User: The target is an SRPBCC family protein.
Target sequence: MSDIIISDKQLSSSAYSAIINLPIEQVDIAEWLFNLPEAEYQRCCPPDHISAGSTTTDDGTRMSINVEMIGKTLMVQHYVAEVATSSLCRMVSTSDAFTPNGRTRVQVIWTLSVKKIDENTCEYTNSVVAHPTQEFLDFIAEHGTPFEEAAEARQRDGGNHNGRETPLFAASIERRARARQQAKAA
Starting minibinder: MKKFFDAKEFRKLLKENGLDPLASIIPPDANDKELALAIIKLFKASEKLSPEQRKKFDAVFYEMAEKSR

Backbone model:
């Protein structure tokens, strides 16, 4: 019924960083994320990024729905924003994963942050941590996949995806921040 | 405005696969926000499907994702 997250086991953990050439005061992570057009999302990691949209939970908490390939797995992320500020978004999902062996679920925690480097630059960090659900553990057991093998595959495929998207996300954040500044000056 | 998924096509494929109750979750002219919400509701509803019906839903969703590439 409800998914049980097995948080004392880790499927993957990756973090990549890139430079944004703007003062940190001009960067707004939450504004970027929750207003990101689908076409821009697709450009931020071709061919992996397929579709993106924003909505809210019934109580008004912001969500990002992202459809993407990670390796051979089609992921549907149902990110709920536990934190959404100009400098930090912590997005938590119990994601549906379409693998060659069928559909299962994993927890994915996506953390987007910026920190100041100097008056004209800041560092964007793109962090992803994944944990198994009990459903996932049952799923890999049914298919004869040891957990360590599944975790190695997720780490490899997830790290490859996250490493490629991070500089492109940073560039998108910078471009849209510059566009917002230009609109204010007009 | 570019759509997240084509809502009318998604509804059509669901109906063609005998999943009419799920198709009714998707507004026929859904904007991106409405479609994102519909996807959440669809995945929750799919938990209650028979194994045979769930396979059909999964195939429809995968086809929609491929068409959105």
């Amino acid at each position: 019924m409800s998914d049980i997250i097995i948080s004392d086991k880790q499927l993957s953990s990756s973090a990549y960083s890139a430079i944004i050439n703007l003062p940190i005061e001009q960067v707004d992570i939450a504004e970027w994320l929750f207003n990101l057009p689908e076409a821009e999302y697709q450009r931020c990691c071709p061919p992996d990024h397929i579709s993106a949209g924003s909505t809210t939970t019934d109580d008004g908490t912001r969500m990002s729905i992202n459809v993407e390939m990670i390796g051979k797995t089609l992921m549907v992320q149902h990110y709920v924003a536990e934190v959404a500020t100009s400098s930090l978004c912590r997005m938590v999902s119990t994601s549906d994963a379409f693998t060659p062996n069928g559909r299962t679920r994993v927890q994915v925690i996506w953390t987007l942050s910026v920190k100041k480097i100097d008056e004209n630059t800041c560092e964007y960090t793109n962090s992803v941590v994944a944990h198994p659900t009990q459903e996932f553990l049952d799923f890999i057991a049914e298919h004869g996949t040891p957990f360590e093998e599944a975790a190695e595959a997720r780490q490899r495929d997830g790290g490859n995806h996250n490493g490629r998207e991070t500089p492109l996300f940073a560039a998108s954040i910078e471009r849209r921040a510059r566009a917002r500044q230009q609109a204010k000056a007009a | 405005m570019k759509k997240f998924f084509d809502a009318k096509e998604f509804r059509k494929l669901l109906k063609e696969n005998g999943l009419d109750p799920l198709a009714s979750i998707i507004p026929p002219d859904a904007n991106d926000k409405e479609l994102a919400l519909a996807i959440i509701k669809l995945f929750k509803a799919s938990e209650k499907l028979s194994p045979e019906q769930r396979k059909k839903f999964d195939a429809v969703f995968y086809e929609m994702a491929e068409k959105s590439r």

All structures and binding effects here are computed predictions that would need testing in the lab.

What is the verdict on the binder substitution D58N: a help, a hindrance, or neither?

Advisor: A large hindrance, by prediction. In the starting design, our template, D58 on helix 4 rests against the target's F98 and R103 and forms a salt bridge with that arginine. Asparagine is similar in size but neutral, and the variant has no reliable docked position. The negative charge probably matters here.

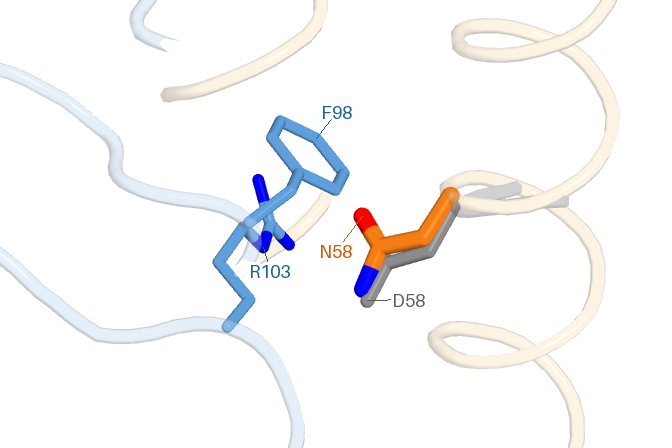
D58N laid onto the earlier pose near target F98 and R103, with the old side chain gray, the new one orange and target residues blue. These views use one predicted model apiece and draw its polar contacts as dashes; the text goes by what most predictions agree on, which may be fewer bonds.

User: Does the F4Y variant bind more tightly than the template?

Advisor: No, it is predicted to bind less tightly. The binder's F4, in the N-terminal loop, lies against target S51, A52, I65 and V67. Tyrosine touches Q42 instead, while binder F5 moves onto V67. The added hydroxyl may suit that largely nonpolar patch poorly.

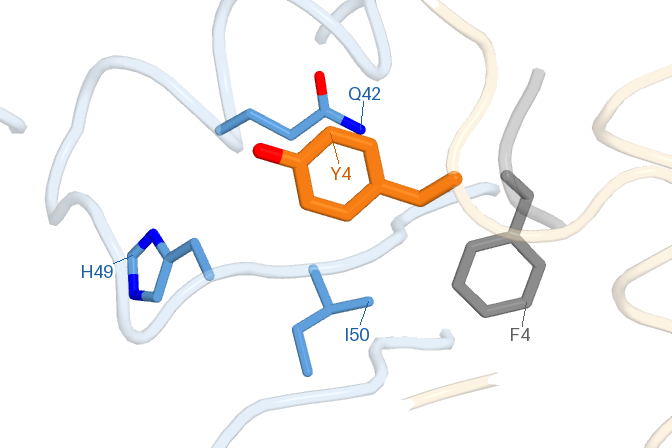
F4Y near target Q42, H49 and I50, with the old binder laid onto the new pose.

User: Does binding get worse or better with F43W?

Advisor: Much worse, most likely. F43 on binder helix 3 nestles among the target's V76, H78, D96, F98 and R103. With tryptophan, no dependable pose emerges, which suggests the site has too little room for a double ring.

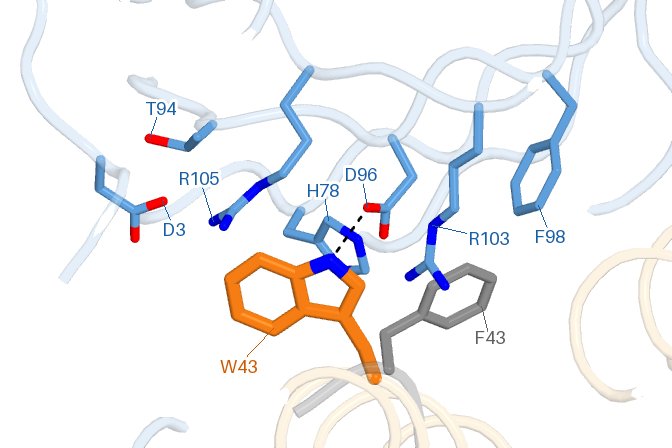
F43W with target H78, D96, F98, R103 and R105.

User: What does K33P do to affinity?

Advisor: It sharply reduces predicted affinity. K33, early in binder helix 3, only grazes target S54 and T55, and proline still grazes S54. Farther away, binder F43 loses target H78, and binder D58 no longer packs against R103. Proline's rigid backbone may shift how the helix sits.

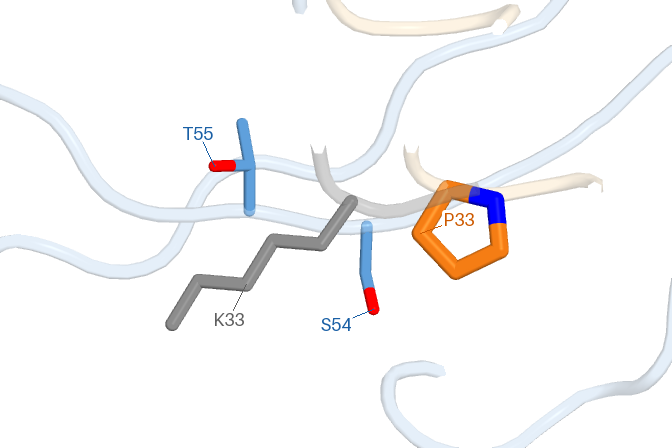
K33P beside target S54 and T55.

User: Would D58E be a gain or a loss?

Advisor: A large predicted loss. Glutamate keeps the charge that pairs binder D58 with target R103, yet the variant finds no reliable pose. Taken with D58N, this suggests the position needs both the negative charge and aspartate's short reach.

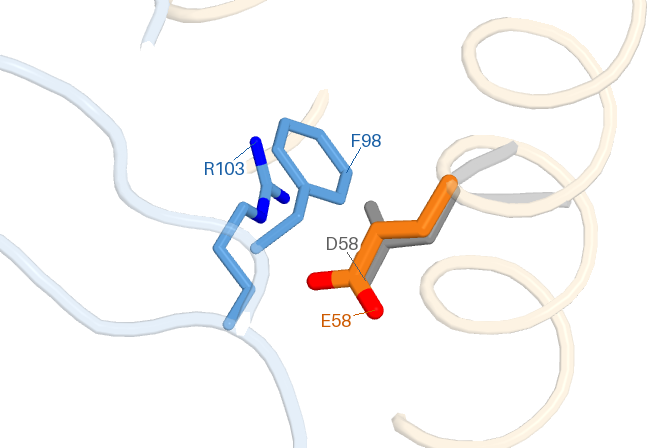
D58E laid onto the earlier pose beside target F98 and R103.

User: Is E47D a help, a hindrance, or neither?

Advisor: A large predicted help, and this variant becomes the template. E47 on binder helix 3 both leans on target R105 and forms a salt bridge with it. Aspartate keeps only the bridge. A shorter, less flexible side chain may hold that pairing at lower cost, though the contacts alone don't explain so large a gain.

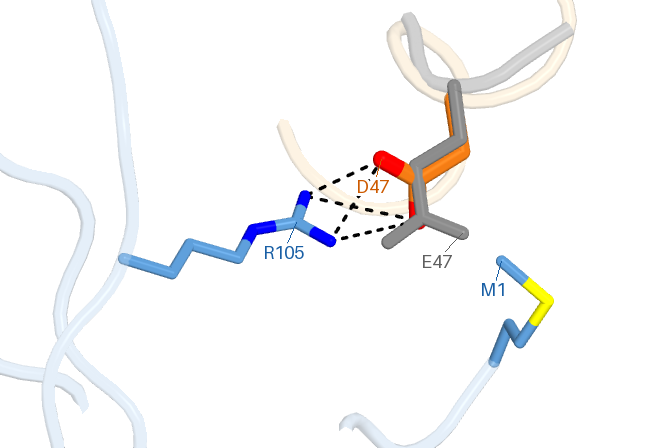
E47D with target M1 and R105.

User: Does adding F4A make binding tighter?

Advisor: Yes, tighter in the prediction, so the template is now E47D+F4A. With E47D alone, binder F4 touches target I50, S51 and V67, and its backbone hydrogen-bonds to E38. Alanine keeps that bond and the I50 contact. Meanwhile the binder's F5, K33 and A36 settle against target V67, T55 and I65, respectively. Removing the ring seems to let other residues sit closer, whereas tyrosine keeps the bulk.

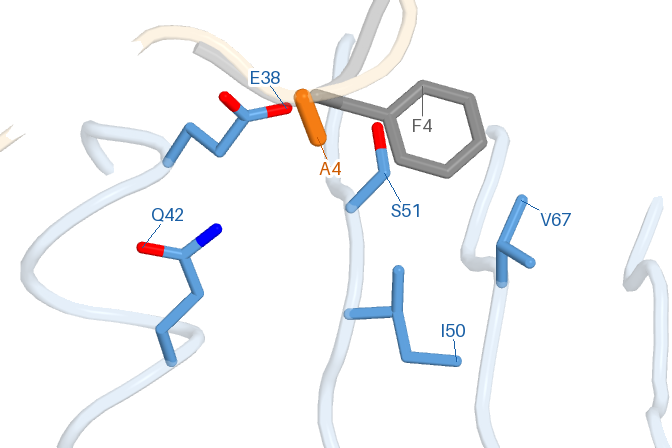
F4A with target E38, Q42, I50, S51 and V67.

User: Is binding worse or better with K33Q?

Advisor: Most likely neither, so the template keeps K33. That lysine rests on target T55, while glutamine just brushes S54 and T55. The positive charge appears dispensable, which fits the idea that proline's cost comes from its backbone.

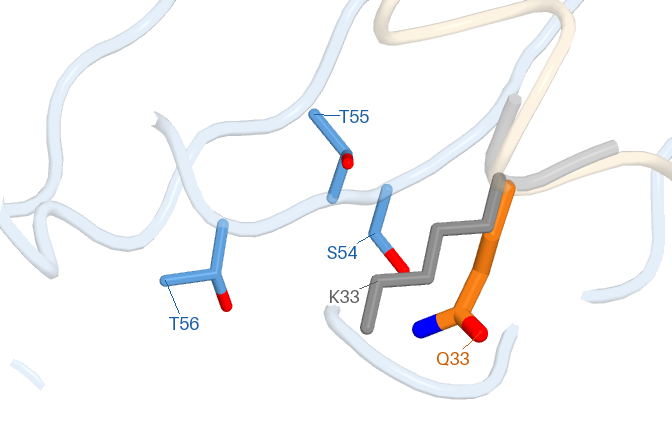
K33Q near target S54, T55 and T56.

User: How does M1L affect affinity?

Advisor: It leaves predicted affinity about where it was, and isn't kept. The binder's first residue trades contact with target Q42 for neighboring R43. This end of the chain seems able to rest in either place.

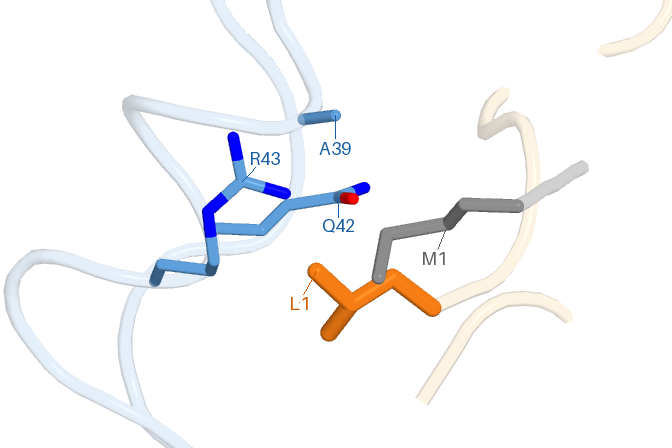
M1L near target A39, Q42 and R43, with the old binder laid onto the new pose.

User: Is A65N a gain or a loss for binding?

Advisor: A large loss, as modelled. A65 on binder helix 4 sits against target L74. Asparagine still touches it, but a larger, polar amide is probably a poor partner for leucine. Binder D32 also comes near the like-charged target E38.

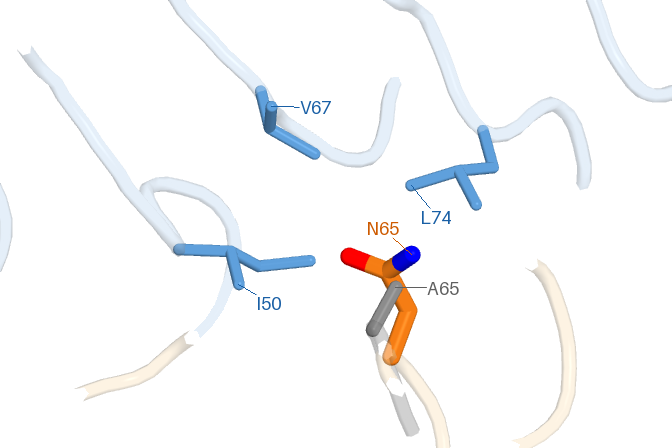
A65N with target I50, V67 and L74.

User: What is the verdict on F5M?

Advisor: A large predicted hindrance. The binder's loop residue F5 covers target S51 and V67, whereas methionine only skims E38 and S51. Binder M1 loses target Q42, binder A4 loses its backbone bond to E38, and binder D32 approaches E38. The ring at position 5 appears to anchor the whole loop.

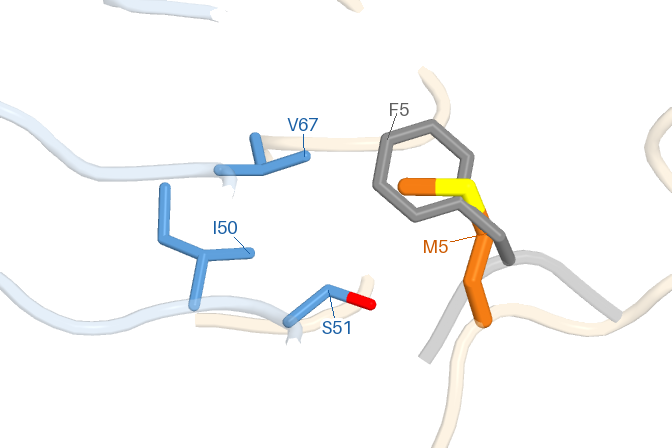
F5M with target I50, S51 and V67.

User: Does the F61W variant hold the target more tightly?

Advisor: No, far less tightly by prediction. F61 on binder helix 4 fits a hydrophobic patch of target V67, L74, V76 and F98. Tryptophan keeps all but V67. Binder Y62 also moves from L74 to F98, and binder R69 leaves target I50, so the larger ring may push the helix out of place.

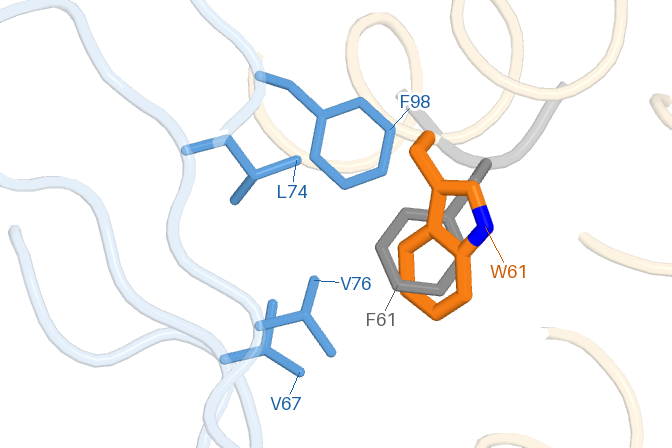
F61W with target V67, L74, V76 and F98.

User: Does Y62L make binding worse or better?

Advisor: Most likely neither, and Y62 stays. On binder helix 4, tyrosine touches target L74, while leucine touches F98, and binder K33 loses T55. One hydrophobic contact seems to substitute for another, so an aromatic ring looks optional here.

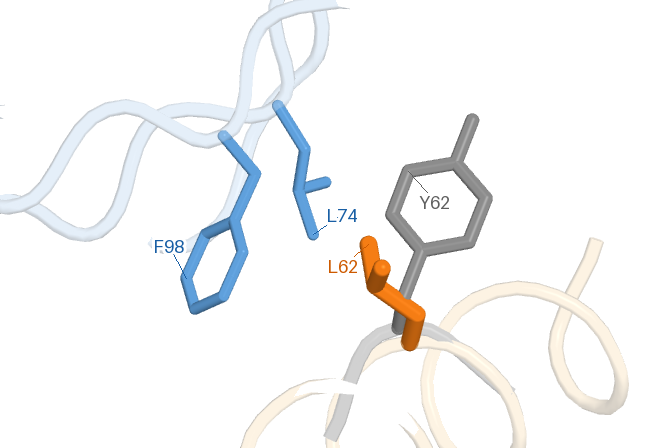
Y62L with target L74 and F98.

User: What happens to affinity with F61M?

Advisor: Predicted affinity falls steeply. Methionine keeps target F98 but gives up V67, L74 and V76. Binder A36 loses G53, and binder D58 stops packing against R103. New contacts, including binder F57 against target F98 and a hydrogen bond from Y62 to that residue's backbone, don't compensate. Since tryptophan also fares badly, the patch seems to favor phenylalanine's shape, beyond hydrophobicity alone.

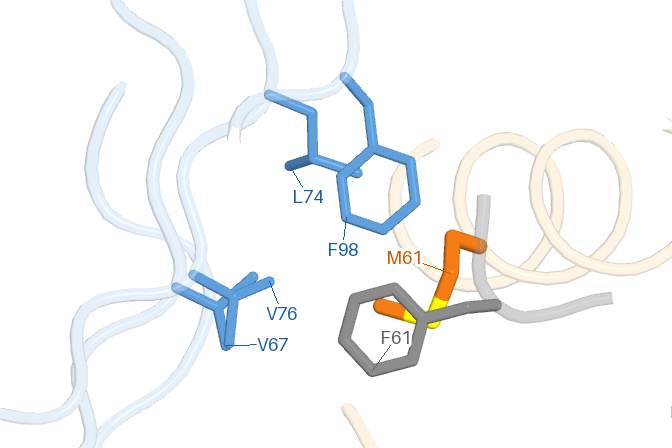
F61M with target V67, L74, V76 and F98.

User: Would A36D be a gain or a loss?

Advisor: A predicted loss. A36 on binder helix 3 lies close against target G53, T55 and I65. Aspartate keeps G53 and hydrogen-bonds to the S54 backbone, but loses T55 and I65. Binder K3 gains a salt bridge with target E38, while binder M1 and K33 lose their contacts. The new polar bonds apparently don't repay the loss of snug packing.

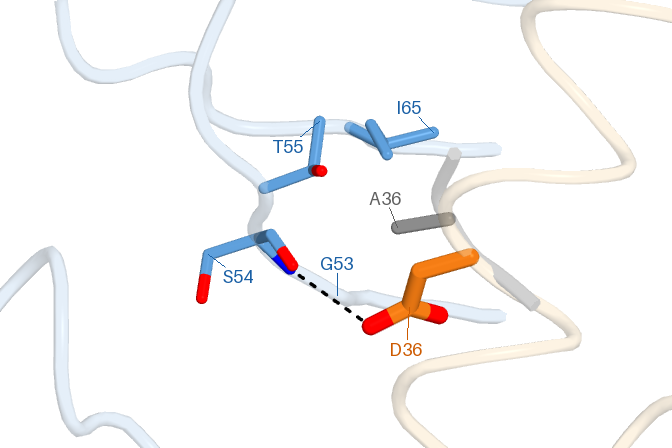
A36D with target G53, S54, T55 and I65.

User: Does I40V help, hinder, or do neither?

Advisor: It is predicted to help, and joins the template. On binder helix 3, valine touches target M63 and I65 just as isoleucine does. The smaller side chain may fit more comfortably, but the contacts don't show why. Binder K33 even loses T55, and binder D32 nears target E38, so that like-charge approach is unlikely to explain the A65N and F5M losses by itself.

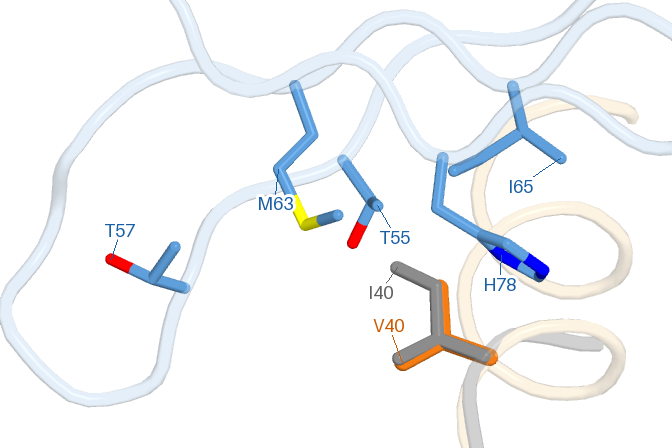
I40V with target T55, M63, I65 and H78.

User: Does the F57L variant bind more tightly than the template?

Advisor: No, it is expected to bind much less tightly. At this spot on binder helix 4, either side chain only grazes target R103. Elsewhere the interface rearranges: binder A4 loses S51 and its bond to E38, and A36 loses G53, while binder F5, D32 and I39 gain I50, E38 and V67, respectively. F57 may support the binder's own fold, and so position other residues.

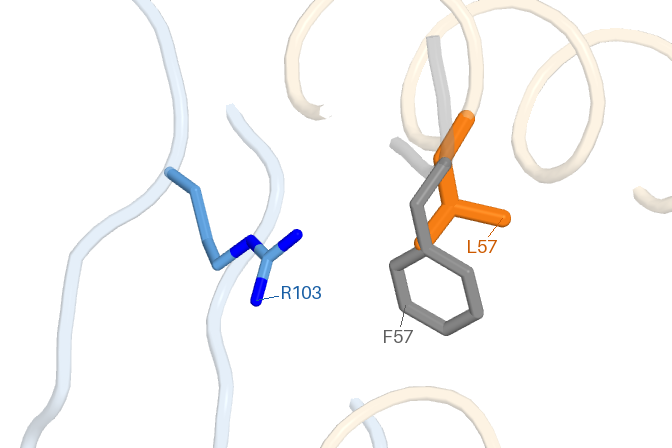
F57L beside target R103.

User: Is binding worse or better with L35M?

Advisor: Most likely neither, so L35 stays. This residue on binder helix 3 only brushes target S51, and methionine makes no consistent contact. There seems to be little to gain or lose with that exchange.

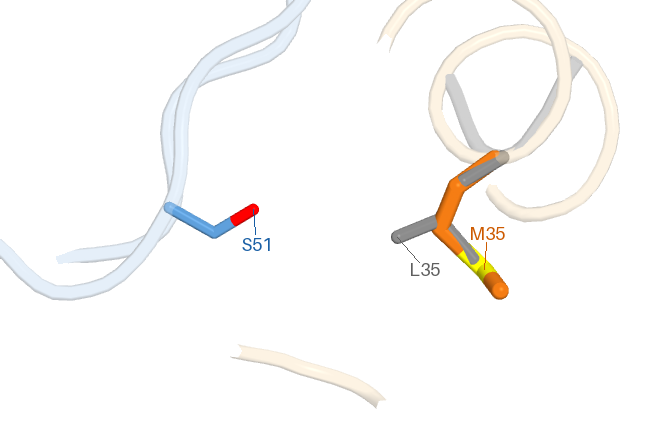
L35M near target S51.

User: Which design is best overall, and what does this target want from a binder?

Advisor: The best is E47D+F4A+I40V, with a confidently modelled interface and much better predicted binding than the start.
Final sequence: MKKAFDAKEFRKLLKENGLDPLASIIPPDANDKELALAIVKLFKASDKLSPEQRKKFDAVFYEMAEKSR

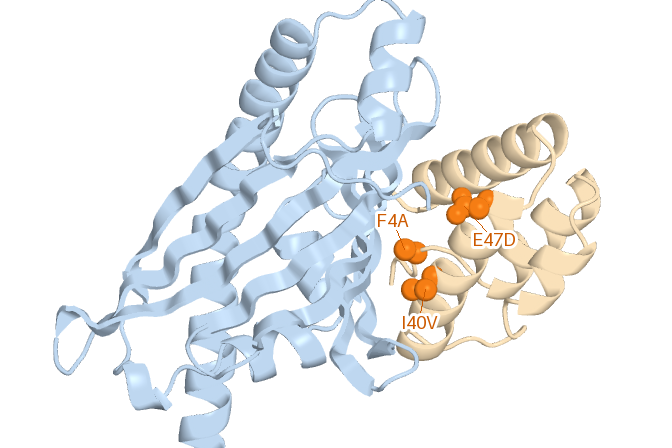
The final complex, with the target pale blue, the binder pale orange and the side chains that differ from the start as orange spheres.

The predictions favor closely fitted hydrophobic side chains against the target's strands. Binder F43 lies among V76, H78 and F98, F61 covers V67, L74, V76 and F98, and F5 holds the loop against S51 and V67. Phenylalanine is preferred at each, and also at 57, despite its scant contact with the target.

Around these, small nonpolar residues do best: alanine at binder positions 4, 36 and 65, and valine at 40 against target M63 and I65. The target's arginines favor short acidic partners, binder D58 for R103 and D47 for R105. Positions 1, 33, 35 and 62 tolerate conservative exchanges.

The predictions argue against tryptophan at 43 or 61, methionine at 5 or 61, leucine at 57, an aromatic ring at 4, proline at 33, polar replacements at 36 or 65, and either neutralizing or lengthening D58.